# Side-chain swaps in a minibinder against a Hyphomicrobiales integron protein

Target, Integron from Hyphomicrobiales: MPSSKNWIALSFVFAALVCQEEAAAQSYIDVPVMVGGSSDYDACWGYGQVIGLDPNGDGFLSVRSGPGGRQFSEISRVFNGQVVAICDESGPWLAVVYEPGHDLTQCGVSTSWPIRQPYTGPCRYGWVHSRYVHIIAG

Starting minibinder: MSEEERARMFEEFMREAKKFIAENGKFPKEDFEKLFAKVAKEFGVSPDDPRLKMHFKKEFRKAMQ

The two are predicted to dock like this:
């Protein structure tokens, strides 16, 4: 069984200030949000902002457990103004990493992750439909 | 910009990127940005277009896998 010291040391390999203890990270996903794969580039491709949700409708954008609607579960909801890191795509679905609000620095995806891997940092992650995501940085 | 014109722009970008990698052994983010801006100007489009830049990052990553 791994010791707590070994777990803490693995957490420290992430350059983004490391969560010395992993907070209650999101554990459920059907299709992982893959990040990284180069020592030359940030872990994710760019940033988007949720816009265009109808305030007279439900007013939210569903975050799914995989790249699709009914075939995957809703695992969270985001609202107009939410900033997301865009890390992958599958058809019209974007794999995103985010934290409520606009400041994603604690997510660690603005640094390189040399090995392509599922996101295991402290932020939320999942799949959102690209229709409501305006690209704000590439 | 049409899909055809975007594809031609990307082909030119890739030609230059592969040459850079062959000469230098790597292709840092800063050089990616410089090359994107250079090719954008050659094609008469904004070098500051975030959607086009992200598209190129995505397509470059796919092409180099």
């Amino acid at each position: 069984m791994p010791s707590s010291k070994n777990w803490i040391a693995l957490s420290f390999v992430f350059a983004a200030l490391v969560c010395q203890e992993e907070a209650a990270a999101q554990s459920y996903i059907d299709v992982p949000v893959m990040v990284g794969g180069s020592s030359d580039y940030d872990a994710c491709w760019g940033y988007g902002q949720v816009i265009g949700l109808d305030p007279n409708g439900d007013g939210f954008l569903s975050v799914r457990s995989g790249p699709g609607g009914r075939q995957f579960s809703e695992i969270s909801r985001v609202f107009n103004g939410q900033v997301v890191a865009i890390c992958d795509e599958s058809g019209p679905w974007l794999a995103v990493v985010y934290e409520p609000g606009h400041d994603l620095t604690q997510c660690g995806v603005s640094t390189s992750w040399p090995i392509r891997q599922p996101y295991t940092g402290p932020c939320r992650y999942g799949w959102v439909h690209s229709r409501y995501v305006h690209i704000i940085a590439g | 910009m049409s899909e055809e014109e975007r594809a031609r722009m990307f082909e030119e970008f890739m030609r230059e990127a592969k040459k850079f990698i062959a000469e230098n052994g790597k292709f840092p983010k800063e050089d990616f940005e410089k090359l994107f801006a250079k090719v954008a100007k050659e094609f008469g489009v904004s070098p500051d277009d975030p959607r086009l830049k992200m598209h190129f990052k995505k397509e470059f990553r796919k092409a180099m896998q």

No binding measurements were used here, and every structure and outcome is a prediction.

## R51Q

Binder R51, in helix 3, rested against the target's I135 and was swapped for glutamine. The variant performed about the same as the starting design in silico, so the start remained the running best. Q51 still touched I135, suggesting that this hydrophobic contact did not need a positive charge.

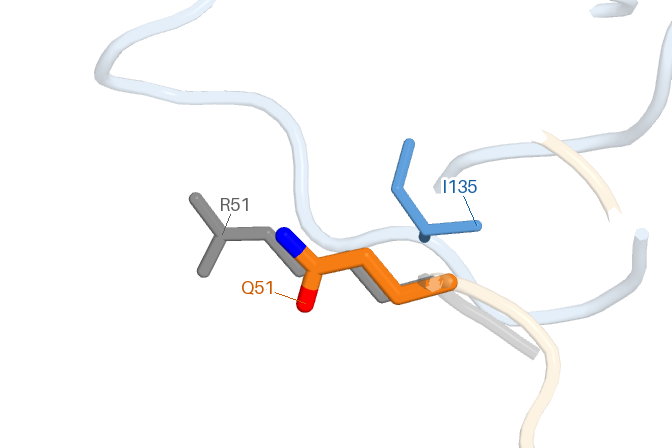
R51Q beside target I135, with the old side chain in gray, the new one in orange and the target in blue. Throughout, dashed lines are the polar contacts of just the one model drawn; the description keeps to bonds found in a majority of the models.

## F27L

Binder loop residue F27, whose backbone hydrogen-bonded to the target's Y41, became leucine. The swap was computed to be favorable and was carried forward. L27 made the same backbone bond, so the contacts did not explain the gain. A smaller aliphatic side chain may simply have suited the loop better.

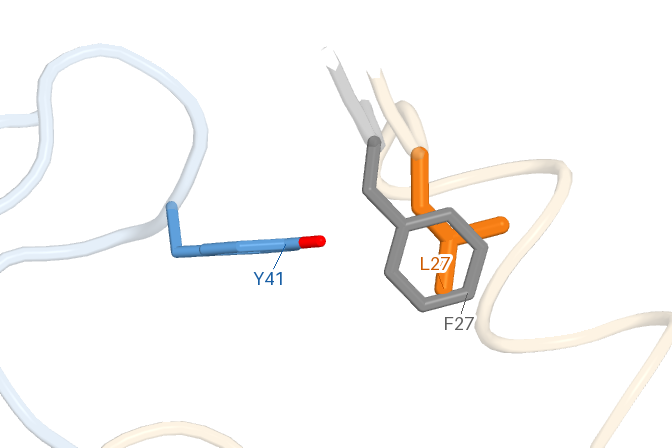
F27L near target Y41.

## M54F

In binder helix 3, M54 lay against target W45, G46, I86, I135 and G138. Phenylalanine in its place was predicted to stabilize the complex, and the variant became the running best.

F54 touched the same residues, and its flat, rigid ring probably filled this largely hydrophobic patch better than flexible methionine. Elsewhere, binder K62 gained contact with target W45, and binder E59 came near the like-charged target E89. Binder P50 and K53 lost their contacts with target I135 and G138, respectively.

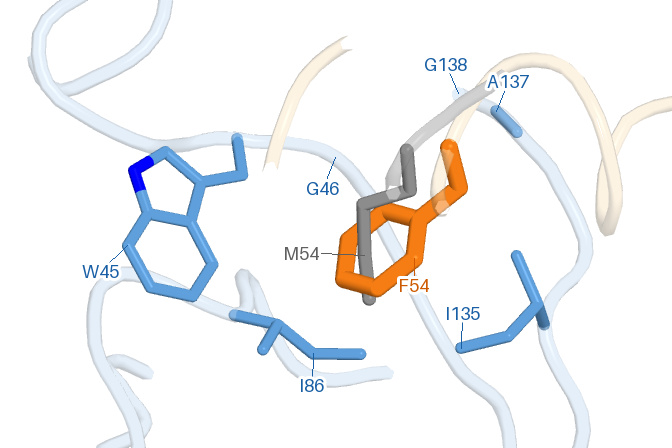
M54F among target W45, G46, I86, I135, A137 and G138.

## F20H

F20, in binder helix 1, had no lasting contact with the target and was changed to histidine. The effect was computed to be roughly neutral, and the swap was not kept. H20 also stayed clear of the target, which probably explained the indifference.

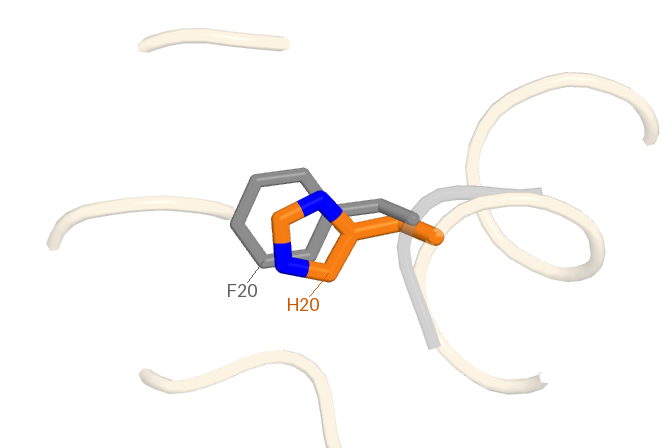
F20H, with no target residue near enough to be drawn.

## F60Q and K62I

This variant carried two swaps in binder helix 3. F60 had leaned on target Y41, while K62 had touched target W45 and formed a salt bridge with target E89. The pair underperformed badly in silico and was dropped.

No reliable binding arrangement emerged. Losing an aromatic partner for Y41 or a positive charge beside E89 could each have mattered, but the two effects could not be separated.

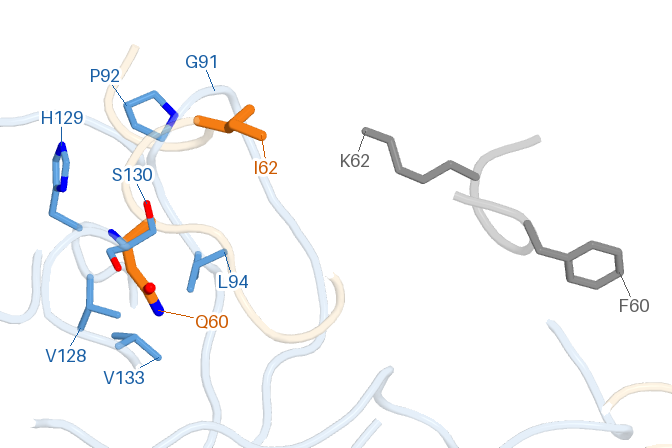
F60Q and K62I, with the variant laid onto the earlier design's pose and target G91, P92, L94, V128, H129, S130 and V133 drawn.

## Q65R

The binder's C-terminal Q65 only grazed the target's R116. With arginine there, the variant was expected to be a stronger binder and took over as the running best.

R65 formed a salt bridge with target D88 and lay against R116. The reach and charge of arginine apparently gained more from the aspartate than they cost in repulsion from the neighboring positive charge.

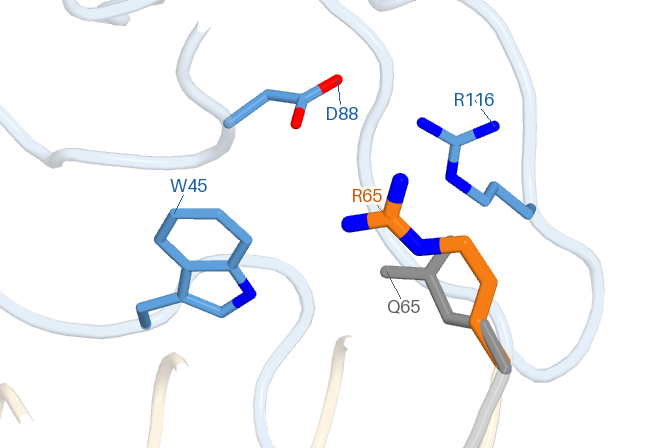
Q65R with target W45, D88 and R116.

## L27Y

Tyrosine replaced L27, the binder loop residue whose backbone bonded to target Y41. This was computed to be unfavorable, and leucine stayed. The backbone bond survived, leaving no clear cause in the contacts. Together with the earlier phenylalanine, the result suggested that a bulky aromatic ring suited this loop poorly.

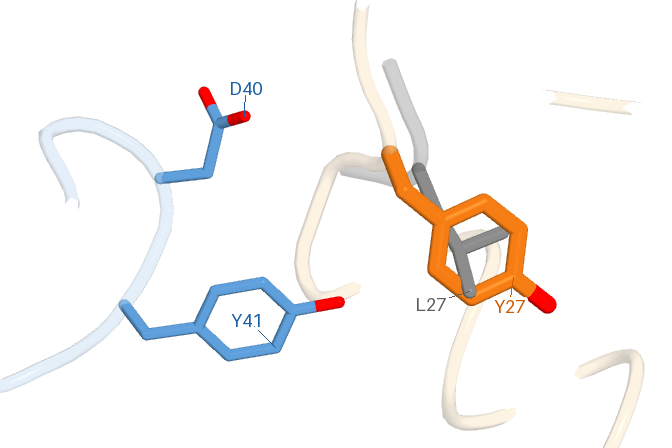
L27Y beside target D40 and Y41.

## L27V and F32Y

Both of these binder positions met target Y41, L27 through its backbone hydrogen bond and F32 by packing from helix 2. With valine and tyrosine in their places, the variant outperformed the running best in silico, and both swaps were carried forward.

The contacts with Y41 persisted. Binder R61 gained a hydrogen bond to the backbone of target G36, while binder K57 lost its bond and packing with target G138. Valine fitted the trend toward smaller residues at 27, and tyrosine kept an aromatic ring at 32, but neither could be credited alone.

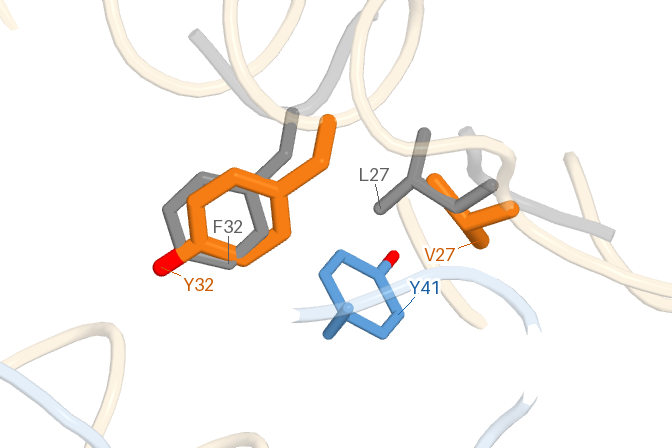
L27V and F32Y around target Y41.

## K58E

Binder K58, in helix 3, lay against target W45 and E89 and formed a salt bridge with the latter. Reversing its charge with glutamate was predicted to destabilize the complex severely, and the swap was rejected.

E58 hydrogen-bonded to W45 but sat against the like-charged target D88. The binder shifted, losing its K26 contact with target D40, its V27 bond to target Y41 and its R61 bond to target G36. Repulsion from the acidic D88 and E89 pair was the likely trigger.

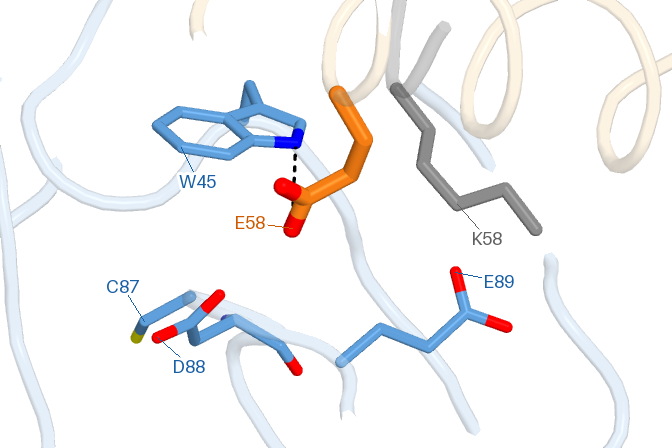
K58E near target W45, C87, D88 and E89.

## F54W

Binder F54, seated against target W45, G46, I86, I135 and G138, was enlarged to tryptophan. The variant was expected to be a much weaker binder, so phenylalanine was retained.

W54 still touched W45, I86 and I135 and reached target L94, but it lost both glycines. The larger indole probably could not settle where the phenyl ring had.

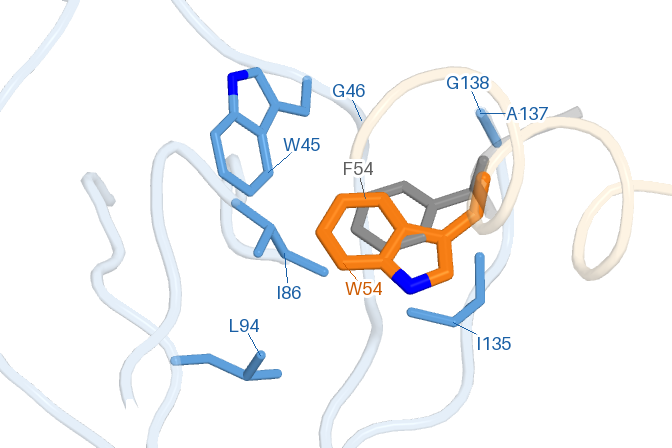
F54W among target W45, G46, I86, L94, I135, A137 and G138.

## K29M

From binder helix 2, K29 rested on target Y41 and paired with target D42 in a salt bridge. A methionine here underperformed in silico and was not adopted.

M29 preserved the packing but had no charge to offer D42, the likely source of the loss. Binder K57 regained its bond to the backbone of target G138, and binder R61 traded the backbone of target G36 for that of C44, evidently without making up the difference.

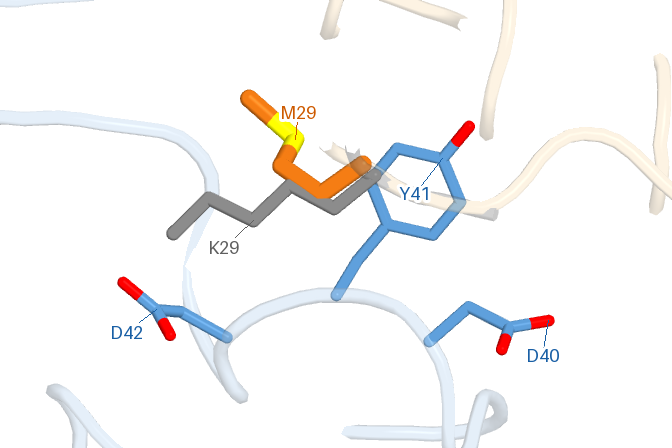
K29M beside target D40, Y41 and D42.

## Y32W

Binder Y32, another helix 2 neighbor of target Y41, was swapped for tryptophan. The change was computed to be unfavorable, leaving the running best as it was.

W32 still met Y41, but binder K26 lost contact with target D40, and binder K57 moved from target W45 to G138. The larger ring may have nudged the binder out of its preferred fit.

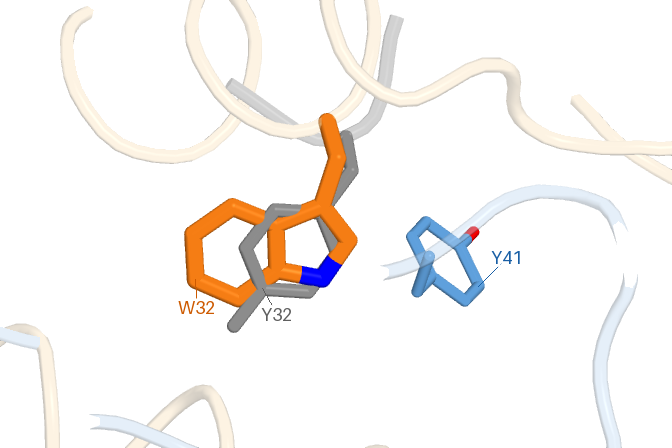
Y32W against target Y41.

## R61D

Binder R61 reached from helix 3 to hydrogen-bond with the backbones of target G36 and D42, while lying against target Y41 and W45. Aspartate in its place was predicted to destabilize the complex greatly and was discarded.

D61 held no stable contact with the target, and the binder moved. Binder F54 lost target G138, and binder R65 no longer rested on target R116. Short and negative, aspartate presumably could neither span the aromatic rings nor donate hydrogen bonds to backbone carbonyls.

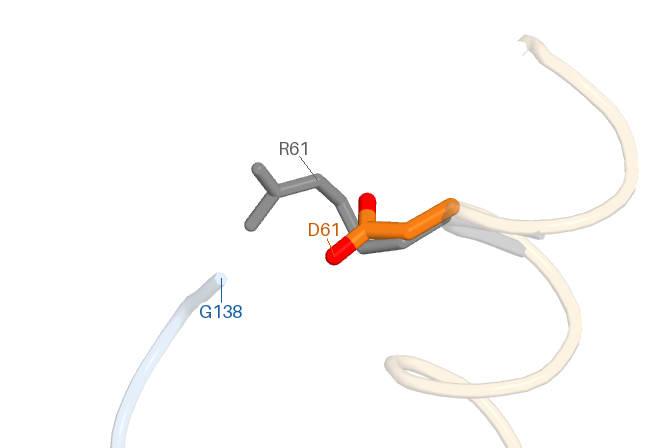
R61D, with the old binder laid onto the new pose and target G138 drawn.

## F54T

Threonine replaced binder F54 on the patch around target W45, I86 and I135. The variant fell far short of the running best in silico and was set aside. No dependable model of the complex was obtained. A small, partly polar side chain probably left too much of the hydrophobic surface uncovered.

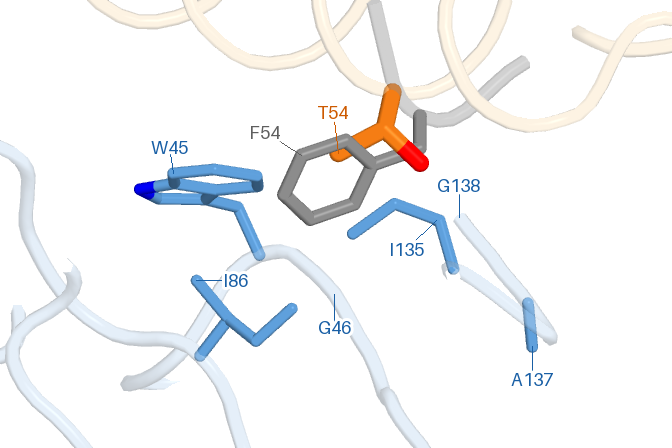
F54T with target W45, G46, I86, I135, A137 and G138.

## F54M

Binder F54, still covering the target's W45, I86 and I135 patch, was returned to the original methionine. This was computed to be strongly unfavorable, and F54 stayed.

M54 touched the same target residues as the ring had. Binder P50 picked up target I136 and A137, and binder K57 bonded to the backbone of target W45. However, binder K26 lost target D40, and the salt bridge from binder R65 to target D88 disappeared. The phenyl ring may therefore have helped position the binder for contacts farther away.

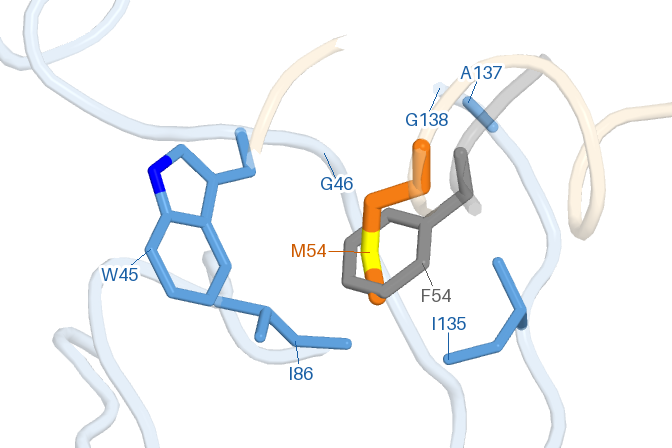
F54M among target W45, G46, I86, I135, A137 and G138.

## R65H

Binder R65, which bridged to target D88 and rested on target R116, became histidine. The resulting design was expected to bind far more weakly and was not kept. H65 made no lasting contact with the target. Like the original glutamine, histidine is shorter than arginine and usually uncharged, so it probably could not engage D88.

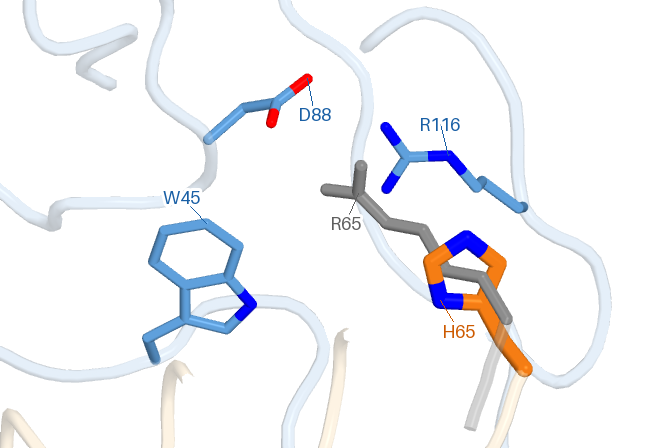
R65H near target W45, D88 and R116.

## F54M and K58L

Methionine replaced binder F54 on the target's hydrophobic patch, and leucine replaced binder K58, which had touched target W45 and paired with target E89. Together they were predicted to destabilize the complex severely, and neither was adopted.

The binder could not be placed with confidence. F54M had already been very costly alone, so the share due to K58L was unclear, although leucine cannot form the salt bridge.

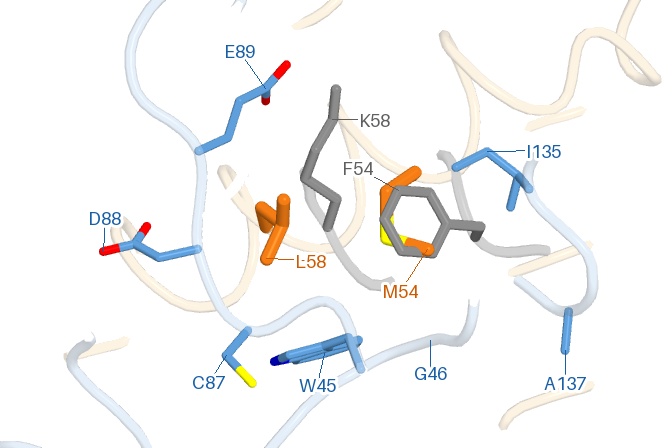
F54M and K58L with target W45, G46, C87, D88, E89, I135 and A137.

## F54N

Asparagine was put in place of binder F54, against target W45, G46, I86, I135 and G138. The variant underperformed by a wide margin in silico, and the running best stood. The prediction gave no trustworthy binding position. As with threonine, a short polar side chain seemed a poor match for this nonpolar surface.

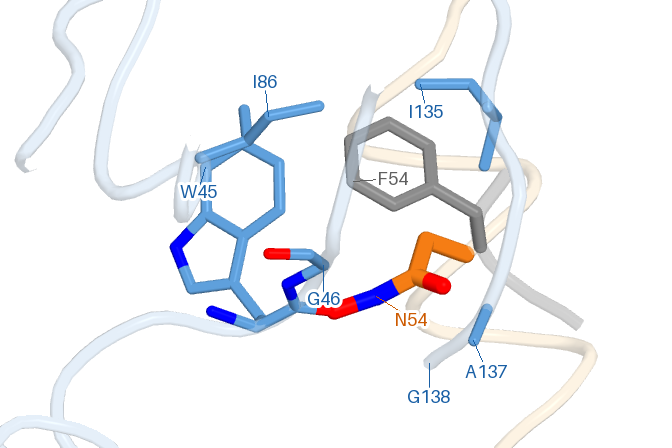
F54N with target W45, G46, I86, I135, A137 and G138.

## The overall best design

The best design was the one reached with L27V and F32Y, and it differed from the start by F27V, F32Y, M54F and Q65R. It far outperformed the starting design in silico, and its interface was predicted with confidence.

Final minibinder: MSEEERARMFEEFMREAKKFIAENGKVPKEDYEKLFAKVAKEFGVSPDDPRLKFHFKKEFRKAMR

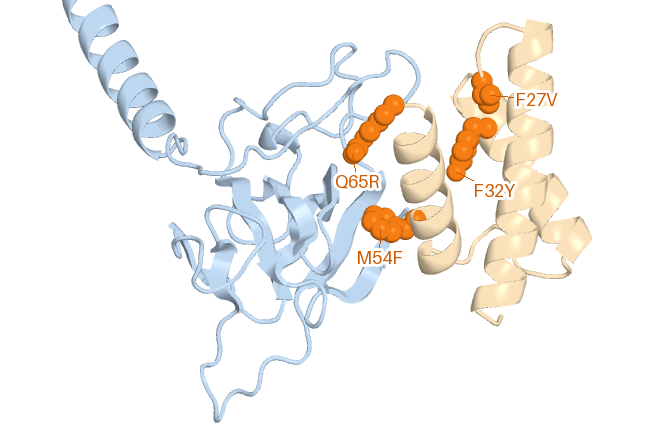
The whole final complex, with the target in pale blue, the binder in pale orange and the side chains that differ from the start as orange spheres.

## What this target wants from a binder

The predictions favored phenylalanine at binder position 54, covering the target patch of W45, G46, I86, I135 and G138. Larger, more flexible and small polar replacements all fared much worse.

Around that patch, they favored long, positive side chains. Binder K58 paired with target E89, R65 with target D88 and K29 with target D42, while binder R61 bonded to the target backbone and lay across Y41 and W45. Binder K62 also paired with target E89 and F60 touched target Y41, though these two were only changed together.

Near target Y41, the models preferred a modest aliphatic residue at binder 27 and a single aromatic ring at 32, with valine and tyrosine the best combination tried. Binder positions 20 and 51 each tolerated the one swap tested.

The predictions argued against acidic residues at binder 58 or 61, losing the positive charge at 29 or 65, aromatic residues at 27, and tryptophan at 32 or 54.